Student: The target is single-stranded DNA-binding protein from Nocardioides: MRNEVVVEGTLARDPVERVLGSGEELWQLQVMVPRVSGPGADWIECSVREGRLRRTVARWSEGDLVRIEGHLRRRFFRTAGATRSVLEVNASAGRLVRRRADA

The starting minibinder is: SFLDYFKDRMGALFYRARGNPRRLRAFTRQFNRAFRDDPTPEALSEEDQARLLRAAEEALRREE

Predicted complex (target, then binder):
């Protein structure tokens, strides 16, 4: 069975460390990926759970160009009393491609 | 859905801001403000999504 993705894009915000309602600890990234054809970008949610990779992404900033490898998963969470979900990349690897231009 | 619309519009604003450091910064500041307590667009109400979209568009316009 295969579930493999690679995305490259710009961080929309600084990576954020979170403890979810389930108790799960992770870093969250919002990666803006320009569309292959036509204008616009796709907003891709990524989560980082692996310890070494968490330390890596903690150093990244909004505007950085990054590459994330992993697999798609659906994460469930509660907000305002409702159960919601997001389809995200569960990261297994990641690297900084280029620091944002104003650095 | 409104969520799909919101994500598409935010992607378009990002695309407009790309390659310009001041505009990109203006976009990401609005993003950071809106998601201070919430990690994903699915966690915002439709009202807050609309508010973010208006704020991001205005911020980019100010950098023209």
């Amino acid at each position: 069975m295969r579930n493999e993705v690679v995305v490259e894009g710009t961080l929309a915000r600084d990576p954020v460390e979170r403890v979810l309602g389930s108790g799960e600890e992770l870093w969250q990234l919002q990666v803006m990926v320009p569309r292959v054809s036509g204008p616009g970008a796709d907003w891709i949610e990524c989560s980082v759970r692996e310890g070494r990779l968490r330390r890596t992404v903690a150093r990244w900033s909004e505007g950085d160009l990054v590459r994330i490898e992993g697999h798609l998963r659906r994460r469930f969470f509660r907000t305002a009393g409702a159960t919601r979900s997001v389809l995200e990349v569960n990261a297994s690897a990641g690297r900084l491609v280029r620091r944002r231009a104003d650095a | 859905s409104f969520l799909d619309y919101f994500k598409d519009r935010m992607g378009a604003l990002f695309y407009r801001a790309r390659g310009n450091p001041r505009r990109l910064r203006a976009f990401t500041r609005q993003f950071n403000r809106a998601f201070r307590d919430d990690p994903t667009p699915e966690a915002l109400s439709e009202e807050d999504q609309a508010r973010l979209l208006r704020a991001a568009e205005e911020a980019l316009r100010r950098e023209e």

All structures and effects of sequence changes here are inferred from computer predictions, not measured.

What does Pro41Trp do to the binder?

Tutor: It underperforms badly in silico. The binder's Pro41 sits in a loop, resting against the target's Trp43, and with tryptophan there, no reliable complex is predicted. The large indole probably cannot fit where the compact proline does.

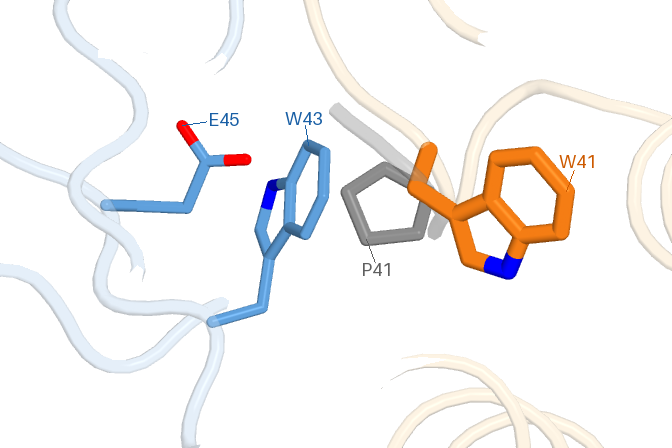
Pro41Trp near target Trp43 and Glu45, with the old side chain in gray, the new one in orange and target residues in blue. The close-ups each come from a single predicted structure, whose polar contacts are dashed; a bond that most other predictions lack is treated as absent in the text.

Student: What about Lys7Thr/Gly11Leu?

Tutor: Predicted affinity decreases sharply, and the binder's placement becomes uncertain. In the template's first helix, Lys7 grazes target Trp43, while Gly11 forms a backbone-to-backbone hydrogen bond with target Ala41. Leucine may crowd that close approach, but the two substitutions cannot be judged separately.

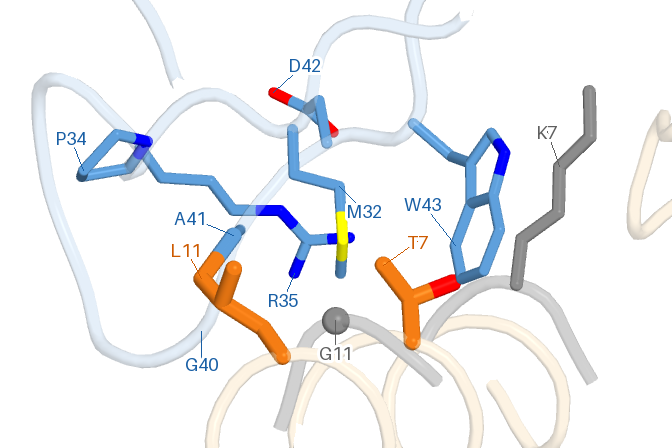
Lys7Thr/Gly11Leu, with target residues including Ala41 and Trp43.

Student: And reversing a charge with Glu42Lys?

Tutor: Predicted affinity is essentially unchanged, so the template stays. In the binder's loop, Glu42 makes a backbone hydrogen bond to target Arg84 and touches Val86. Lysine gives these up and lies against target Phe77, apparently an even trade.

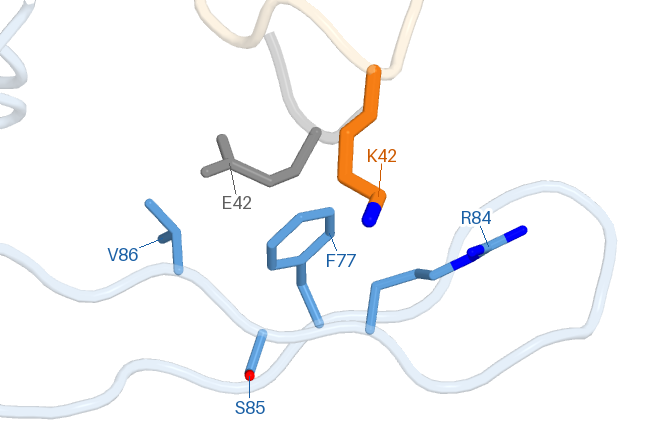
Glu42Lys beside target Phe77, Arg84, Ser85 and Val86.

Student: How does Phe27Asn/Phe35Trp fare?

Tutor: The pair is computed to be highly unfavorable, with no dependable binding arrangement. Both positions are in the second helix, where Phe27 just reaches target Ala12, and Phe35 contacts target Trp43 and makes a backbone hydrogen bond to Arg13. Losing a hydrophobic ring at 27 or adding bulk at 35 could be responsible.

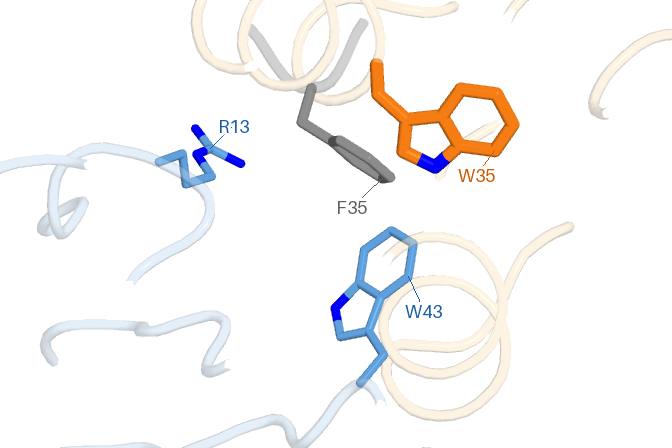
Phe35Trp, laid onto the template's pose, near target Arg13 and Trp43.

Student: What happens with Arg25Met/Thr28Asn?

Tutor: This variant falls far below the template in silico and has no well-defined position on the target. Both original residues face target Glu62 from the second helix: Arg25 forms a salt bridge with it, and Thr28 touches it and Ala12. Methionine removes a like-charge encounter with target Arg100, but also the salt bridge, and asparagine may fit poorly. Either could matter.

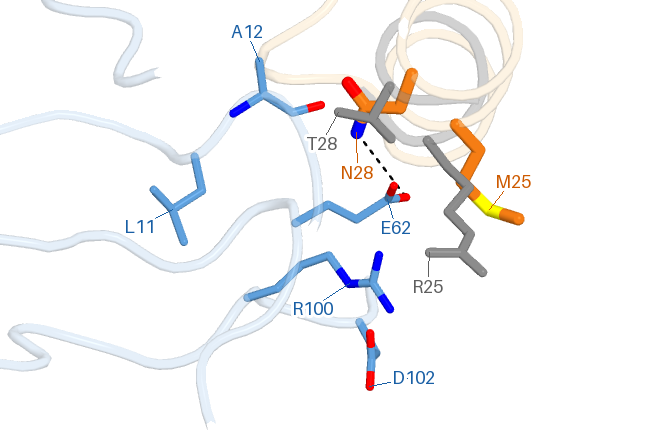
Arg25Met/Thr28Asn near target Ala12, Glu62 and Arg100.

Student: What is the effect of Tyr15Asn?

Tutor: Predicted affinity decreases. Tyr15, in the first helix, lies across the target's Pro39 and Gly40, whereas the asparagine variant cannot be placed with confidence. A small polar amide is probably a poor cover for that patch.

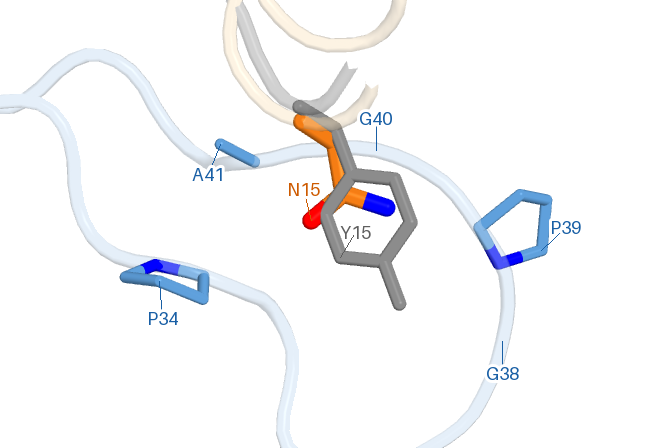
Tyr15Asn beside target Pro34, Pro39, Gly40 and Ala41.

Student: Does adding a hydroxyl with Phe27Tyr matter?

Tutor: Yes, it is computed to be strongly unfavorable, leaving no convincing complex. Phe27's marginal contact with target Ala12 doesn't explain so large an effect. The ring may occupy a snug, nonpolar space that helps organize the binder's helices.

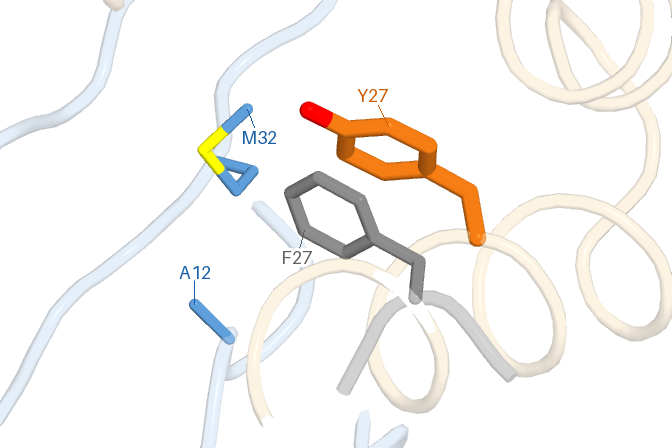
Phe27Tyr near target Ala12 and Met32.

Student: How about Leu24Thr?

Tutor: It underperforms in silico. From the second helix, Leu24 brushes target Thr10 and Gly63, while threonine makes no lasting contact. The binder's Thr28 gains a hydrogen bond to target Glu62, but its Phe14 loses touch with target Ala41. Leucine's reach and stronger preference for helices may both help.

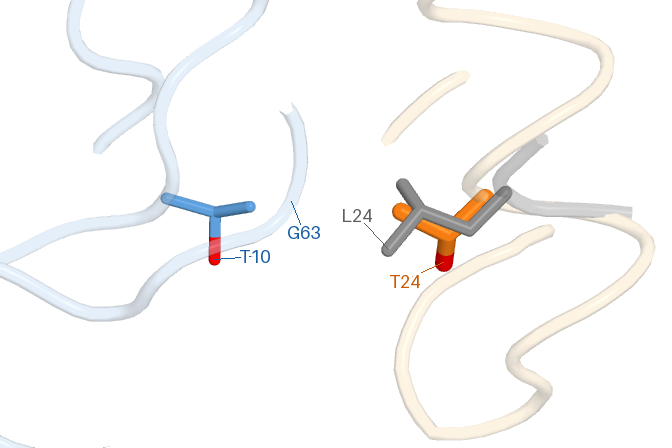
Leu24Thr beside target Thr10 and Gly63.

Student: What comes of Tyr15Ile/Pro41Ala?

Tutor: It outperforms the template in silico, and both substitutions are carried forward. Ile15 keeps the contact with target Gly40 and exchanges Pro39 for Pro34 and Ala41. The binder's own Ala41 touches target Trp43, as proline did. Elsewhere, binder Arg18 reaches target Pro34 and Thr28 hydrogen-bonds to target Glu62, while Gly11 loses its backbone bond. A branched hydrocarbon plausibly suits the patch around position 15, though neither substitution can take sole credit.

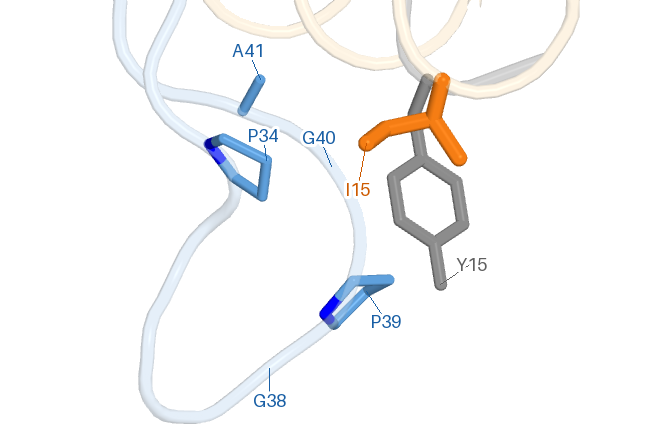
Tyr15Ile among target Pro34, Pro39, Gly40 and Ala41.

Student: And Thr40Val?

Tutor: Predicted affinity drops steeply. Thr40, in the binder's loop, sits against target Glu45, and with valine the docking becomes unreliable. Valine has nearly the same shape but no hydroxyl, so this loop may need some polarity in its present setting, although no hydrogen bond from Thr40 is evident.

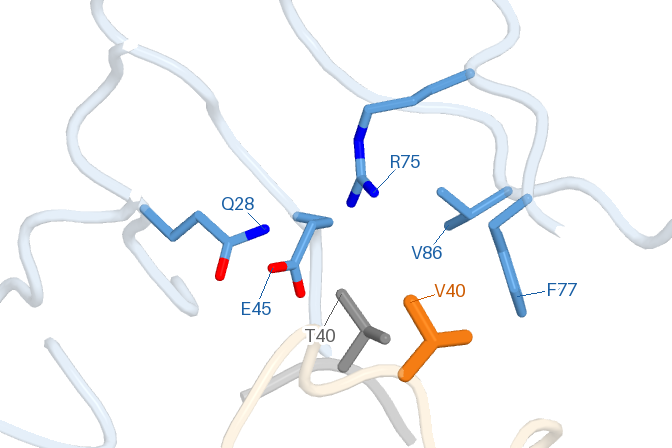
Thr40Val near target Gln28, Glu45, Arg75 and Phe77.

Student: What does Thr28Ser do?

Tutor: It is computed to be favorable and joins the template. Serine preserves threonine's hydrogen bond to target Glu62, adds one to the backbone of target Ala12, and touches Arg13. Binder Thr40 also meets target Val86, while Phe14 loses contact with target Ala41. Shedding the methyl group may let the hydroxyl settle closer to the target.

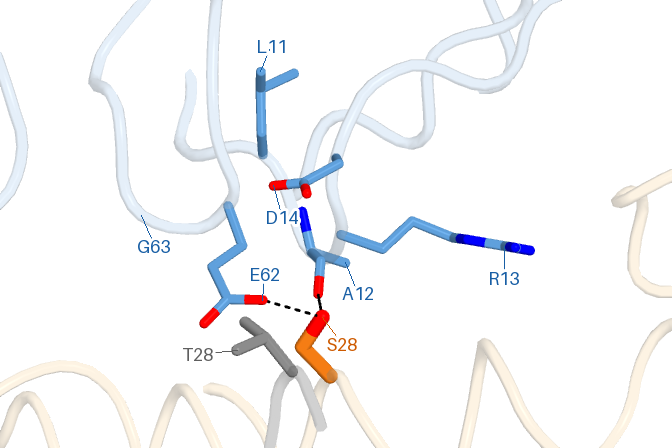
Thr28Ser beside target Ala12, Arg13 and Glu62.

Student: What about Phe31Met?

Tutor: Predicted affinity increases, so Met31 is kept. From the second helix, it touches the same target residues as phenylalanine: Ala12, Arg13, Gln30 and Trp43. The differences lie around it, as binder Lys7 settles against Trp43, Phe35 against Arg13 and Glu42 against Ser85, while Thr40 leaves Val86. A flexible hydrophobic chain may let its neighbors seat better than a rigid ring does.

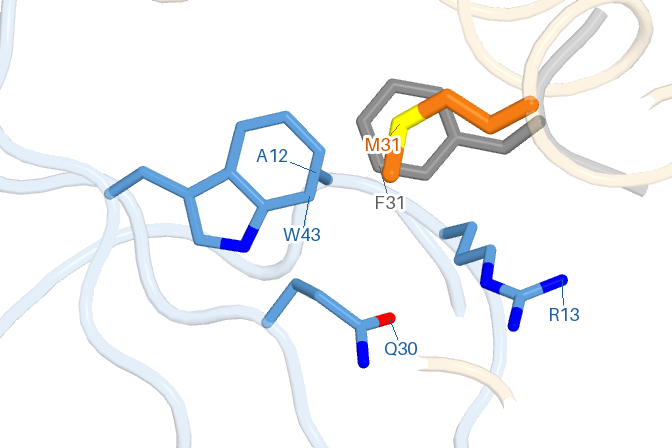
Phe31Met among target Ala12, Arg13, Gln30 and Trp43.

Student: How does the binder respond to Arg18Gly?

Tutor: It underperforms by a wide margin in silico. Arg18, in the first helix, leans on target Pro34, and the glycine variant finds no trustworthy placement. Glycine removes that side-chain contact and tends to loosen helices, and both effects could contribute.

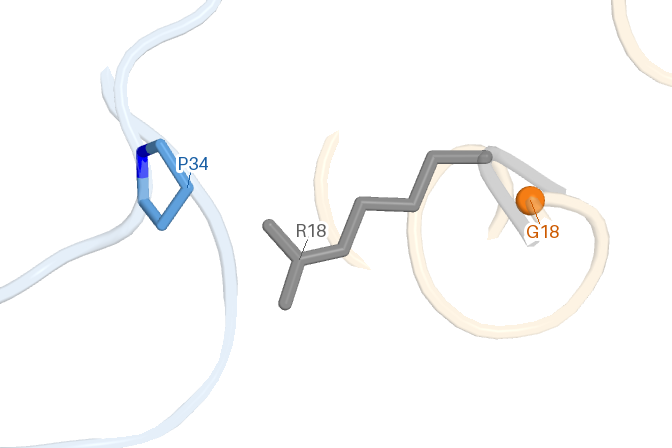
Arg18Gly, laid onto the template's pose, near target Pro34.

Student: And Ala50Glu?

Tutor: It is computed to be about neutral and is not adopted. Neither residue at this third-helix position has a persistent target contact. Elsewhere, binder Asp37 and Asp38 gain salt bridges to the target's Arg18, while Lys7 and Met31 lose some packing, with no clear net effect.

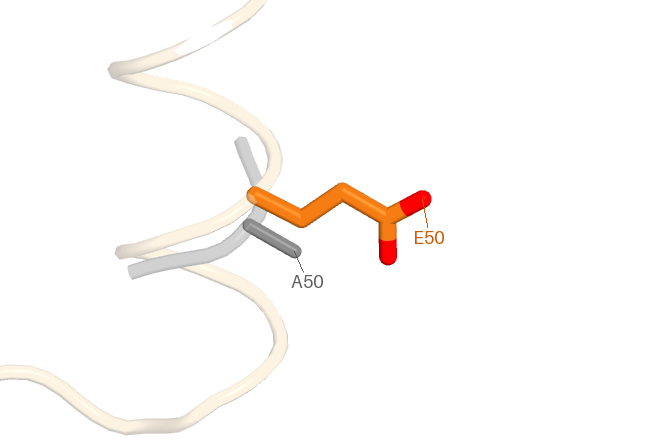
Ala50Glu, with no target residue close enough to be drawn.

Student: What follows from Phe27Ala?

Tutor: A large decrease in predicted affinity, with no settled binding mode. Again, the faint contact with target Ala12 cannot account for it. Since both tyrosine and alanine fare poorly, I infer that phenylalanine's size and nonpolar character support the binder's shape.

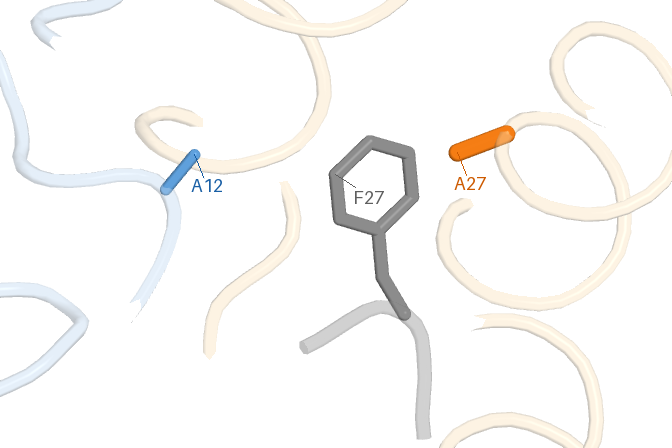
Phe27Ala, laid onto the template's pose, near target Ala12.

Student: How does Thr40Val/Ala50Glu/Ala56Val compare?

Tutor: It is computed to be very unfavorable. The binder shifts, and Val40 touches target Gln30 where threonine touched Glu45. Lys7 loses target Trp43, Met31 loses Gln30, and Asn32 loses a hydrogen bond to Arg13. Positions 50 and 56, in the third helix, stay clear of the target. The earlier single substitutions make Val40 the likeliest cause, but Val56 could contribute.

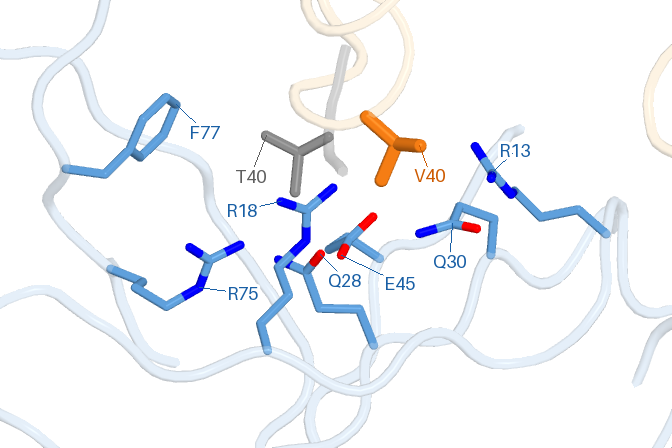
Thr40Val near target Gln28, Gln30 and Glu45.

Student: And Phe35Met/Asp38Tyr/Thr40Val?

Tutor: This combination outperforms the template in silico and replaces it. Met35 maintains phenylalanine's contacts with target Arg13 and Trp43. In the loop, Tyr38 exchanges aspartate's salt bridge to target Arg75 for a hydrogen bond, and lies against target Arg18 and Phe77. Val40 now touches target Gln28 and Phe77 as well as Glu45. Binder Pro39 also gains a backbone hydrogen bond to Arg13, and Leu24 reaches target Glu62.

Student: Why would valine be acceptable here?

Tutor: Perhaps Tyr38 and Val40 together form a nonpolar surface against Phe77, giving valine an environment it previously lacked. Met35 may also help the loop settle. The gain belongs to the combination, since no variant isolates its source.

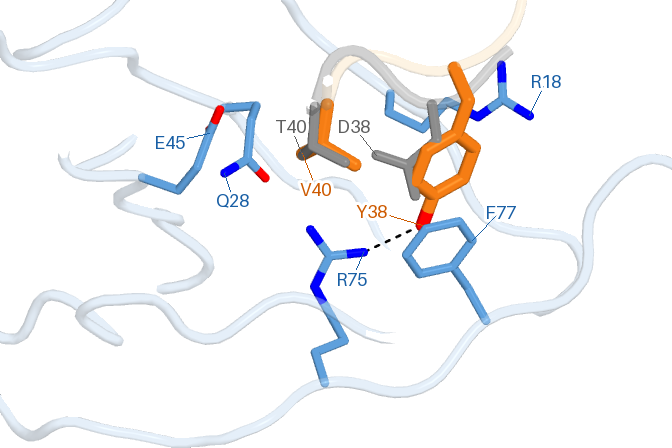
Asp38Tyr/Thr40Val among target Arg18, Gln28, Glu45, Arg75 and Phe77.

Student: What does Ala43Asn do?

Tutor: Predicted affinity decreases. Asparagine retains this loop position's contact with target Phe77 and adds a backbone hydrogen bond to Thr79. However, Tyr38 loses its bond to target Arg75, and Phe14 and Leu24 lose touch with target Ala12 and Glu62, respectively. The new bond seems to come at the expense of the wider fit.

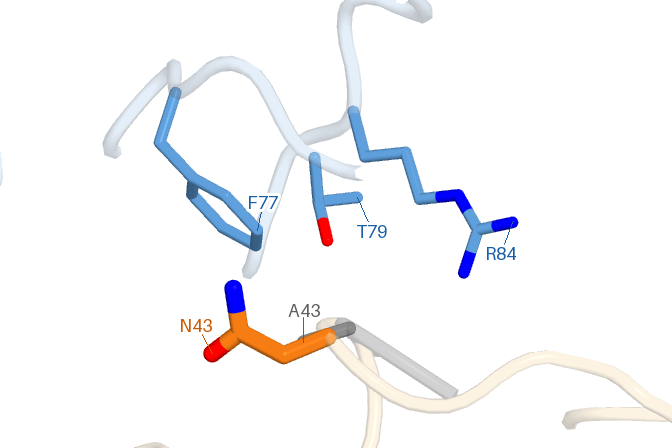
Ala43Asn beside target Phe77, Thr79 and Arg84.

Student: What about Asp37Asn/Glu42Met?

Tutor: The variant underperforms severely in silico. Asp37's backbone hydrogen bond to target Arg18 disappears, though Met35 picks one up. Met42 removes a like-charge pairing with target Glu45, but loses glutamate's backbone bond to Arg84 and only skims Phe77, Arg84 and Val86. Phe14, Leu24 and Tyr38 also lose contacts. Lysine was tolerated at 42 in an earlier template, so the lost charge at 37 may matter, but the two effects aren't separated.

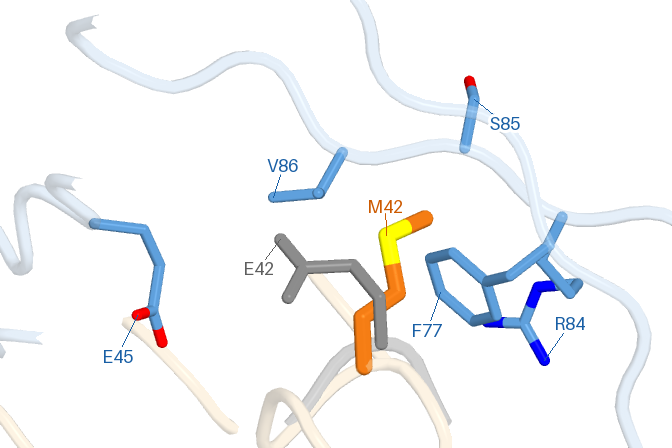
Glu42Met near target Glu45, Phe77, Arg84, Ser85 and Val86.

Student: Which design is best overall?

Tutor: The one carrying Tyr15Ile/Thr28Ser/Phe31Met/Phe35Met/Asp38Tyr/Thr40Val/Pro41Ala. It far outperforms the starting design in silico, with a confidently predicted interface.

Its sequence is: SFLDYFKDRMGALFIRARGNPRRLRAFSRQMNRAMRDYPVAEALSEEDQARLLRAAEEALRREE

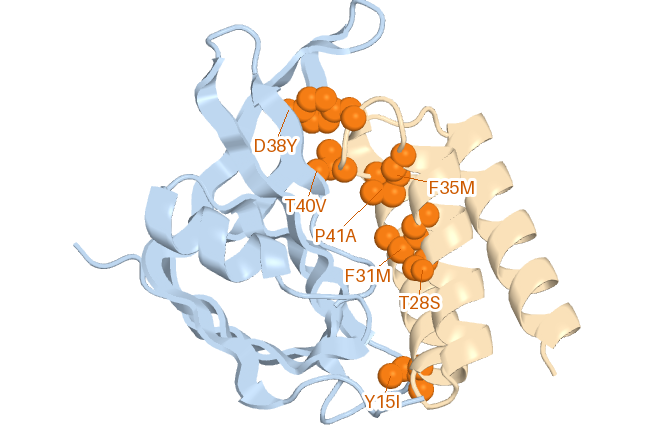
The whole final complex, with the target in pale blue, the binder in pale orange and side chains that differ from the start as orange spheres.

Student: So what does this target want from a binder?

Tutor: The predictions favor a largely hydrophobic cover for target Trp43, supplied by binder Phe6, Met10, Met31, Met35, a compact Ala41 and the chain of Lys7. Flexible methionine suits position 31 better than phenylalanine. Nearby, Phe14 covers target Thr10, Ala12 and Met32, and nonpolar Ile15 lies against target Pro34, Gly40 and Ala41.

Around that center, they favor well-placed polar groups: a small hydroxyl at 28 for target Glu62, Asn32 for Arg13 and Asp8 for Arg35. The binder's loop adds backbone hydrogen bonds from Asp37, Pro39 and Glu42 to target Arg18, Arg13, Gln30 and Arg84, while Tyr38, Val40 and Ala43 gather around target Phe77.

The predictions also favor retaining binder Phe27, Leu24 and Arg18, despite their modest direct contacts. They argue against tryptophan at 41, asparagine at 15 or 43, and probably bulk at 11. Valine at 40 is favored only in the company of Met35 and Tyr38.